# A nanobody against an immunoglobulin I-set domain

The binder covers a surface of strands and adjoining loops on an immunoglobulin I-set domain-containing protein from Parachela. This surface mixes exposed hydrophobic side chains with charged ones.

Target sequence: MSGMRKSPQITQKMSLHEAGDGSNLSIELRCTSHSEPQIAWLVNSAQVQDGGKYKLVFRKEGGADTYYASLTATGTTKNTSAPTKYEVRLRNDAGESMAWIQSFLG

Starting nanobody: EVQLVESGGGVVQPGGSLRLSCAASGSDFSIYNVAWYRQAPGKQRELVALIYDDGTTRSADSVKGRFTISRVNAKDTVYLQMNSLRPEDTALYYCYMQADVLFGPEDYWGQGTLVTVSS

Predicted starting complex, target first:
């Protein structure tokens, strides 16, 4: 059993904060990884990029091999017929980890 | 493996109330986000209400003020209290659980419980 090389390990699961007026939301998580992972955010299965509606943050934090990730979406509206799925994928040379959360806001 | 069992459906007159239950087994229920979905005949399944692992709730506008989702983690159970029922609430109601990211990216669905609202 190898103790050192693993896919990114999510250590703080996704948390979601929605503005009271429903006009924005933010999602954050933390992970550990032996090397800086590649990160992708998907909204309803379509990859999104930093800028415009989405602000994406990814940075190494203090403490060994710990990373912070967040997505903030602005100009959101409530979808009364289907949820919006927000997904993150984190990849290093040992593999990929993923997480998602659903909201009415999209 | 997580298993979800819904109960509490039935036939009720407009304006009536029902309480649905979703009992979970096979995992620590308190670490999951849980939802109720419904599907009426000939329609797509729609999200009705969510409860996050921190207890925060959200609901569709069509049921806001009438339906309340809640959880009792000690019983591994989520409830949907449905008040002021209308014929358009007639549907098969499903319990849904999002897999915890710490343990894998799997969706879990119950078999559904039927709610019929008719005069």
């Amino acid at each position: 059993m190898s103790g050192m090389r693993k896919s990114p390990q999510i250590t703080q699961k996704m948390s979601l904060h929605e503005a009271g007026d429903g006009s924005n939301l933010s999602i954050e998580l933390r992970c550990t990884s032996h090397s800086e992972p590649q990160i992708a955010w998907l909204v309803n299965s379509a990859q999104v990029q930093d800028g415009g509606k989405y602000k994406l943050v990814f940075r190494k934090e203090g403490g060994a091999d710990t990373y912070y990730a967040s997505l903030t979406a602005t100009g959101t509206t409530k979808n009364t017929s289907a949820p919006t799925k927000y997904e993150v994928r984190l990849r290093n040379d040992a593999g990929e980890s993923m997480a998602w959360i659903q909201s009415f806001l999209g | 493996e997580v298993q979800l069992v819904e109960s509490g459906g039935g036939v009720v007159q407009p304006g009536g109330s029902l309480r649905l239950s979703c009992a979970a087994s096979g995992s620590d229920f308190s670490i999951y986000n849980v939802a109720w979905y419904r599907q009426a005949p000939g329609k797509q399944r729609e999200l009705v209400a969510l409860i996050y692992d921190d207890g925060t709730t959200r609901s569709a506008d069509s049921v806001k003020g009438r339906f309340t989702i809640s959880r009792v983690n000690a019983k591994d159970t989520v409830y949907l209290q449905m008040n002021s029922l209308r014929p358009e609430d007639t549907a098969l109601y499903y319990c849904y659980m999002q897999a915890d990211v710490l343990f894998g990216p799997e969706d879990y669905w119950g078999q559904g419980t039927l709610v019929t609202v008719s005069s």

Numbering is sequential along each chain, without an antibody scheme. Every structure and binding change here is computed, not measured. Each mutant is made from and compared with the parent sequence, the best design so far.

## 1. P105S+D107N

Problem: Is the P105S+D107N mutant predicted to bind more tightly than the parent sequence?

Solution: No, far less tightly. In the parent's CDR3, Pro105 packs on target Met98 and Trp100, and Asp107 also touches Trp100. The mutant has no reliable pose, and neither mutation can be blamed alone.

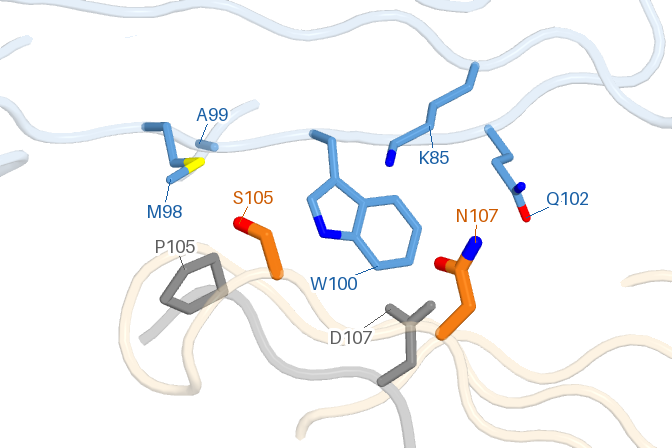
P105S+D107N near target Met98 and Trp100, with old side chains gray, new ones orange and target residues blue. Dashes in these pictures mark polar contacts in a single prediction; a bond that most other predictions lack is treated as absent in the text.

## 2. I31F+Y52R

Problem: Suppose I31F+Y52R were present. Would the modelled binder be poorer?

Solution: Yes, much poorer. In CDR1, Ile31's backbone hydrogen-bonds to target Lys13. In CDR2, Tyr52 packs on target Leu16 and Ile101 and hydrogen-bonds to the Gln102 backbone. Arginine may suit that hydrophobic patch badly, but the mutant's placement is uncertain.

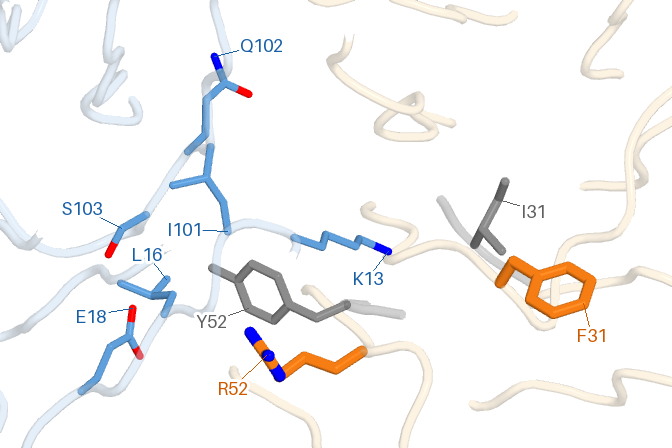
I31F+Y52R with target Lys13, Leu16, Ile101 and Gln102.

## 3. I31K+Y52S

Problem: Does I31K+Y52S weaken or strengthen predicted binding?

Solution: It weakens it greatly. No dependable pose emerges. Serine is probably too short to replace Tyr52's packing, and Lys31 could repel target Lys13.

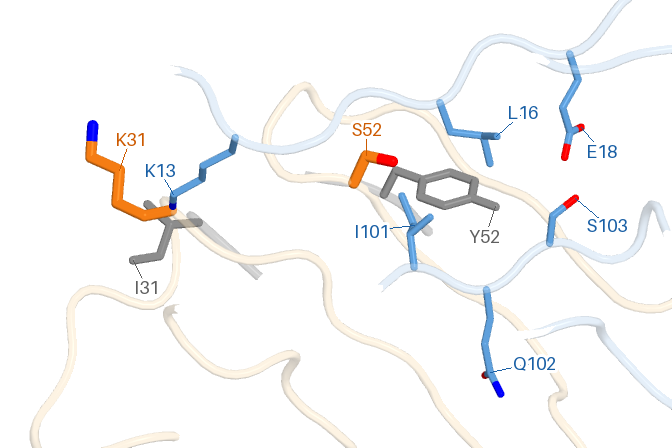
I31K+Y52S with target Lys13, Leu16 and Ile101.

## 4. Y96T

Problem: Tighter or looser predicted binding after Y96T?

Solution: Far looser. Tyr96, at the base of CDR3, only grazes target Trp100 and Gln102, too little to explain why the mutant cannot be placed reliably. Its ring may support the loop.

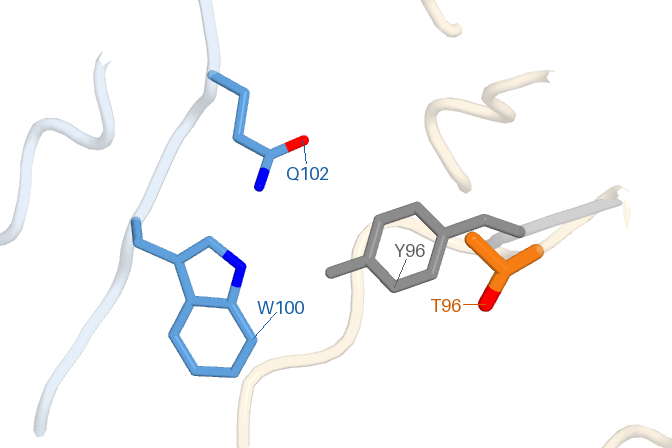
Y96T drawn on the parent's pose, with target Trp100 and Gln102.

## 5. N33T+L102Y

Problem: Is the N33T+L102Y mutant expected to bind more tightly than its parent?

Solution: No, much less tightly. Asn33 in CDR1 brushes target Ile101, and Leu102 in CDR3 brushes target Ile10. These faint contacts do not account for the loss of a settled pose.

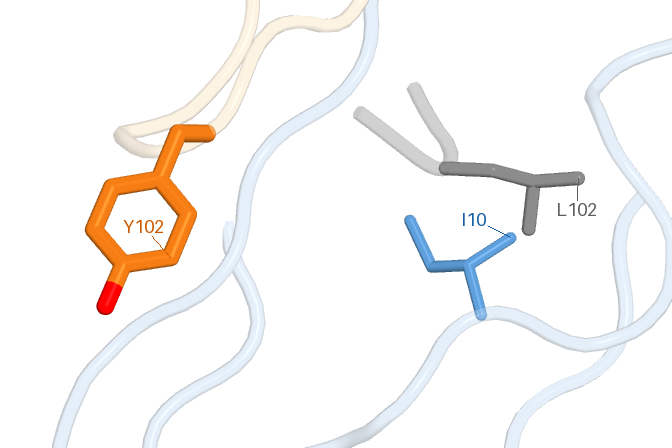
L102Y drawn on the parent's pose, with target Ile10.

## 6. D107E

Problem: With D107E present, would the predicted binder be poorer?

Solution: No, better. Both acids pack on target Trp100, and glutamate's extra methylene may fit the indole ring more comfortably. D107E joins the parent sequence.

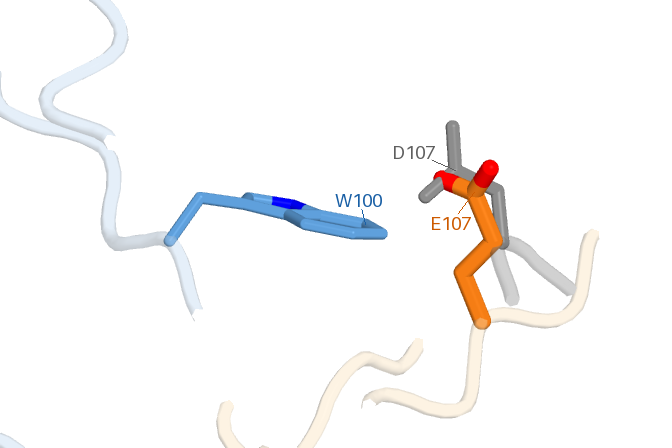
D107E with target Trp100.

## 7. R58N

Problem: Does R58N weaken or strengthen modelled binding?

Solution: It weakens it sharply. Arg58 in CDR2 forms a salt bridge with target Glu18 and packs on Phe104. Short, neutral asparagine cannot form that bridge, which may explain why no clear pose remains.

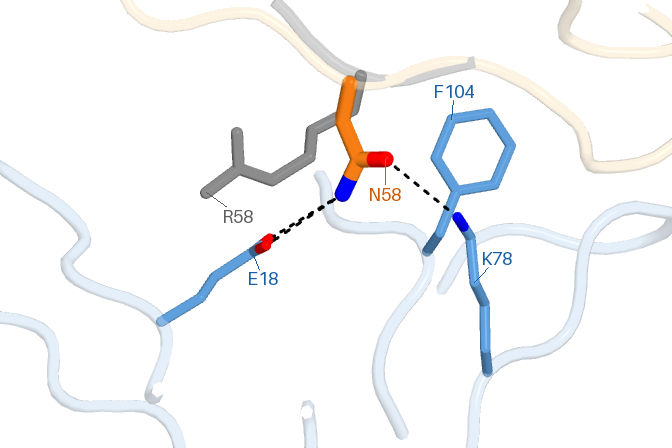
R58N with target Glu18, Lys78 and Phe104.

## 8. Y52E+L102M

Problem: Is binding expected to be tighter or looser after Y52E+L102M?

Solution: Much looser. The pose becomes uncertain. Leu102 only skims target Gln9, Ile10 and Thr11, so suspicion falls on Glu52, which would bring an acid near the target's hydrophobic Leu16 and acidic Glu18.

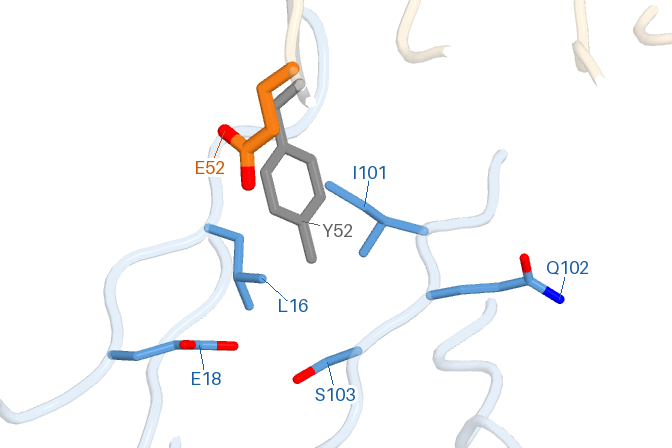
Y52E drawn on the parent's pose, with target Leu16, Glu18 and Ile101.

## 9. P105R

Problem: Is the P105R mutant predicted to bind more tightly than its parent?

Solution: No, far less tightly. Compact Pro105 rests against target Met98 and Trp100. Long, charged arginine probably fits poorly there, and the mutant finds no convincing pose.

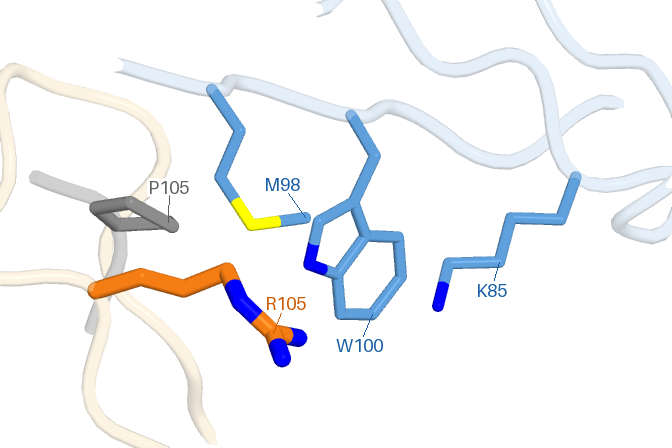
P105R with target Lys85, Met98 and Trp100.

## 10. Y52L+L102V

Problem: Would Y52L+L102V make this a poorer binder in the prediction?

Solution: Yes, far poorer. Its placement is unresolved. Leucine is hydrophobic but lacks Tyr52's ring and the hydroxyl available to bond with the target backbone. Both may matter, though Val102 could contribute to the loss.

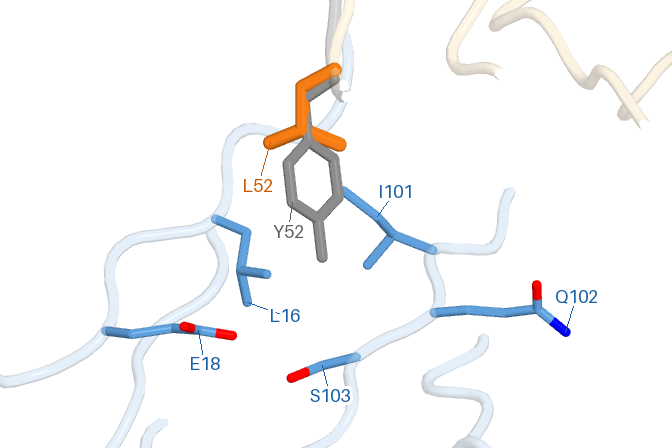
Y52L drawn on the parent's pose, with target Leu16, Ile101 and Gln102.

## 11. Q98F+D100V

Problem: Does Q98F+D100V weaken or strengthen computed binding?

Solution: It weakens it greatly. In the parent's CDR3, Gln98 and Asp100 hydrogen-bond to the backbones of target Trp100 and Met14, respectively. Phe98 instead packs on target Trp100 and Ile101, and Val100 on Ile10 and Ala99. Hydrophobic packing apparently cannot make up for the lost polar contacts.

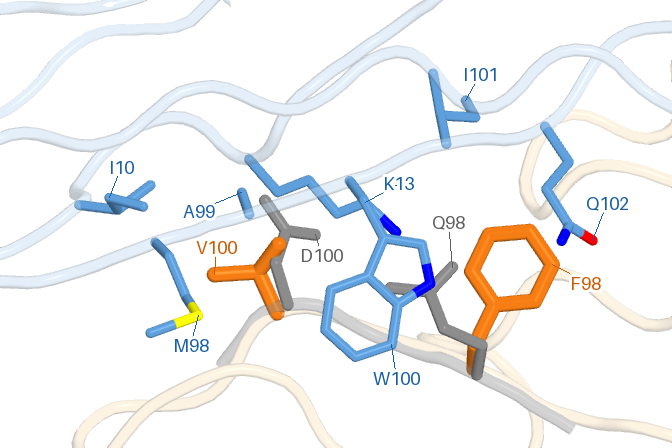
Q98F+D100V with target Ile10, Ala99, Trp100 and Ile101.

## 12. L102P+F103G

Problem: Tighter or looser modelled binding after L102P+F103G?

Solution: Tighter. The old CDR3 residues touch the target lightly around Gln9, and neither replacement makes a lasting contact, so contacts do not explain the gain. Proline and glycine may favor a useful turn. Both enter the parent sequence.

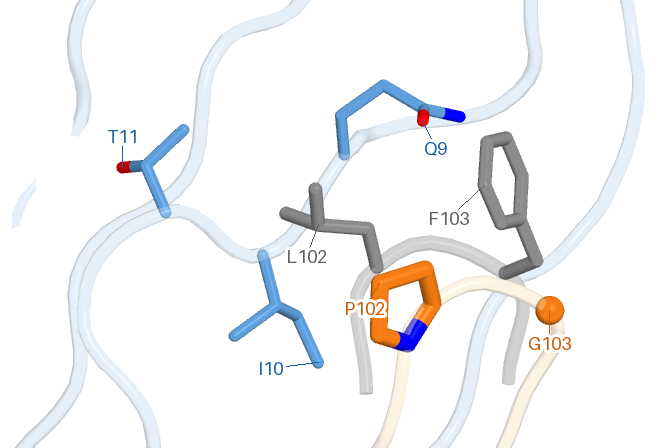
L102P+F103G with target Gln9, Ile10 and Thr11.

## 13. R58N+A99D

Problem: Is the R58N+A99D mutant expected to bind more tightly than its parent?

Solution: No, much less tightly. The pose shifts. Asn58 still packs on target Phe104 and hydrogen-bonds to Glu18 and Lys78, but the salt bridge is gone, a likely cause of the loss. In CDR3, Asp99 grazes target Lys13, whereas Ala99 had no steady contact.

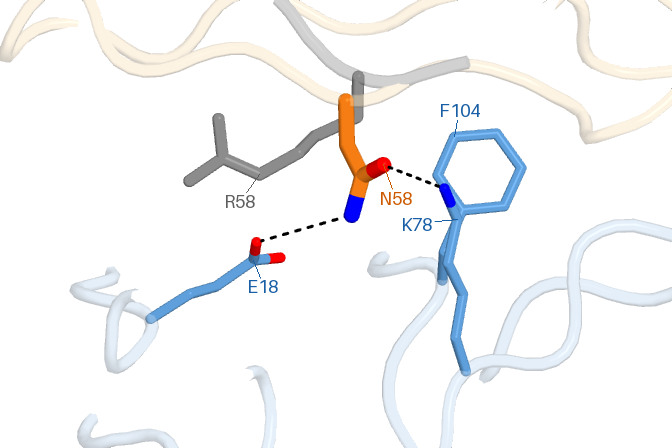
R58N with target Glu18, Lys78 and Phe104.

## 14. P105Y

Problem: Suppose P105Y were present. Would the modelled binder be poorer?

Solution: Yes, much poorer. No trustworthy pose is found. Like arginine, tyrosine may be too large for proline's place against target Met98 and Trp100.

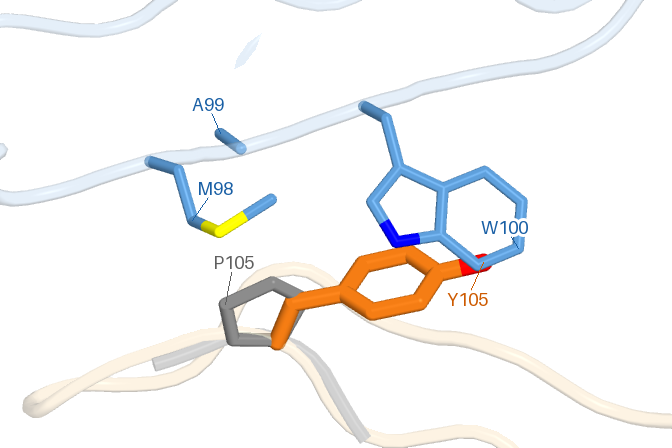
P105Y drawn on the parent's pose, with target Met98, Ala99 and Trp100.

## 15. S59N+D100W

Problem: Does S59N+D100W weaken or strengthen predicted binding?

Solution: It weakens it. Position 59 in CDR2 keeps its backbone hydrogen bond to target Lys78. The binder's new Trp100 extends Asp100's packing from target Ala99 to Ile10 and Lys13, and CDR1 gains contacts too. Losing an acid near Lys13 may outweigh these additions.

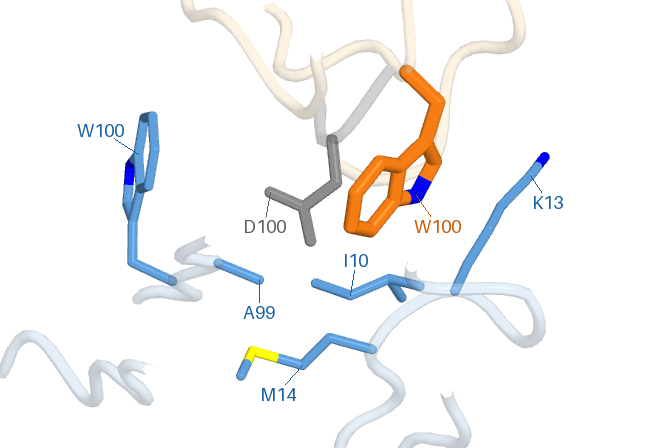
D100W with target Ile10, Lys13 and Ala99.

## 16. S30D+R58N

Problem: Tighter or looser computed binding after S30D+R58N?

Solution: Far looser. The mutant lacks a reliable pose. Ser30 in CDR1 has no regular target contact, so the likelier cause is again losing Arg58's bridge to target Glu18.

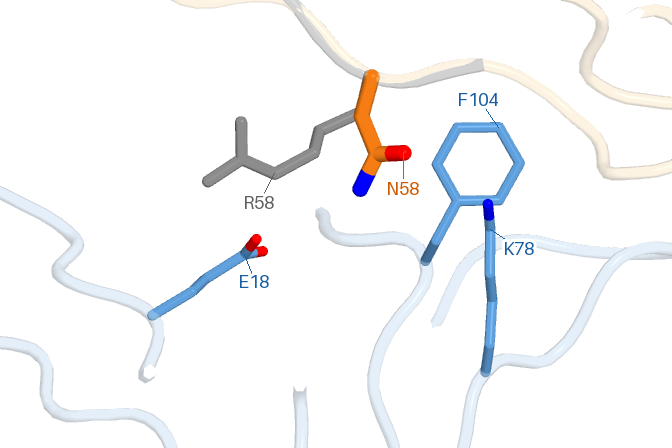
R58N drawn on the parent's pose, with target Glu18 and Phe104.

## 17. P105T

Problem: Is the P105T mutant predicted to bind more tightly than its parent?

Solution: No, about as tightly. Unlike proline, threonine has a backbone NH. Thr105 pairs backbone to backbone with target Met98, hydrogen-bonds to the Trp100 backbone and packs on Ala99 and Trp100. Binder Gln98 loses packing and Asp100 changes partners, perhaps offsetting the gains. The parent sequence stays unchanged.

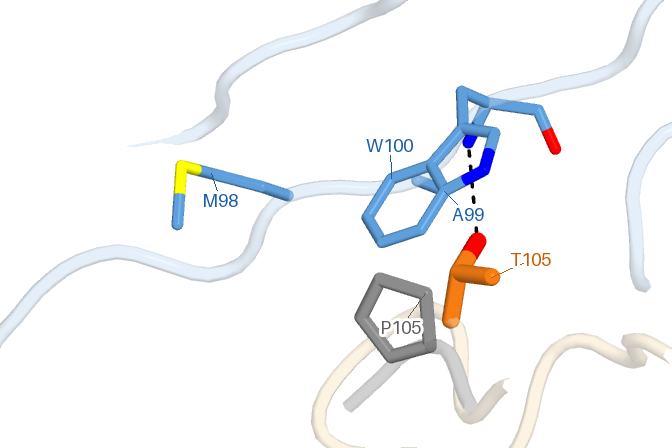
P105T with target Met98, Ala99 and Trp100.

## 18. V101T+P105T

Problem: Would V101T+P105T make the predicted binder poorer?

Solution: No, better. Thr105 makes the same contacts as before, and CDR3's Thr101 brushes target Ile10, where the parent's Val101 has no steady contact. Binder Tyr52 and Tyr96 gain hydrogen bonds to target Glu18 and Trp100, while Ile31 loses its bond to Lys13. Since P105T alone changes little, V101T appears to tip the balance in this pairing, perhaps by reshaping the loop. Both are kept.

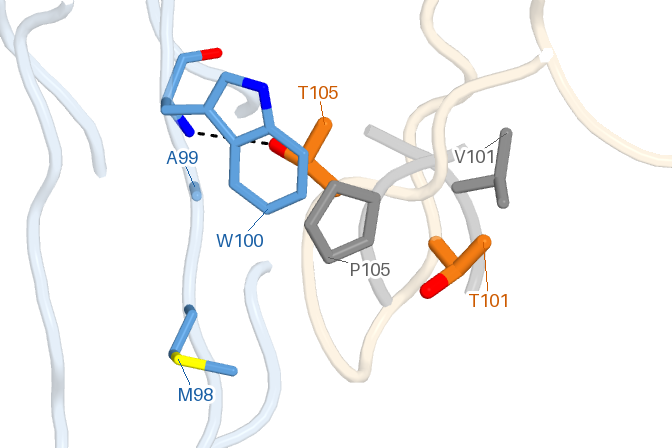
V101T+P105T with target Met98, Ala99 and Trp100.

## What this target wants

The best design carries V101T+L102P+F103G+P105T+D107E. It is predicted to bind far better than the start, with moderate confidence in its interface.

Final nanobody: EVQLVESGGGVVQPGGSLRLSCAASGSDFSIYNVAWYRQAPGKQRELVALIYDDGTTRSADSVKGRFTISRVNAKDTVYLQMNSLRPEDTALYYCYMQADTPGGTEEYWGQGTLVTVSS

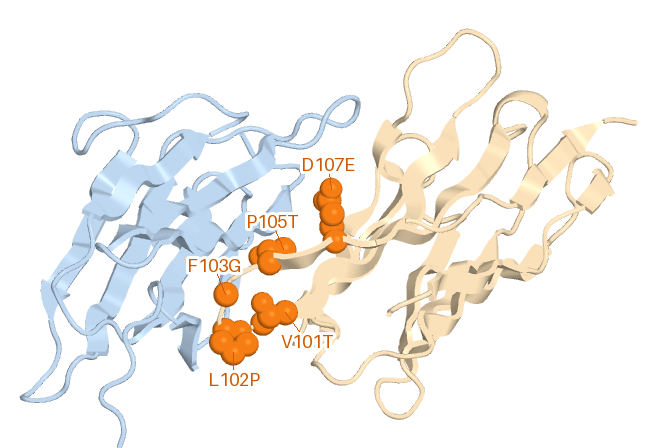
The final complex, with the target pale blue, the binder pale orange and side chains that differ from the start as orange spheres.

The predictions favor a CDR3 that follows the target strand from Ser97 to Trp100. Gly103 and Thr105 hydrogen-bond along it, while Tyr96, polar Gln98 and Glu107 gather around target Trp100. Binder Pro102 now pairs with the backbone of target Ile10. Position 105 suits compact threonine, paired with Thr101, or proline, though serine fares badly alongside D107N.

In CDR2, the predictions favor aromatic Tyr52 against target Leu16 and Ile101, and positively charged Arg58 opposite Glu18. Binder Asp53 and Asp61 supply acids for target Lys13 and Lys78, while Leu47, Leu50 and Ala60 give target Phe104 hydrophobic cover. These five positions are never varied, so their roles rest on modelled contacts alone.

The predictions argue against large side chains at binder position 105, shrinking Tyr96 and neutralizing Arg58. They also discourage replacing Tyr52 or making Gln98 and Asp100 hydrophobic, although that evidence comes only from double mutants.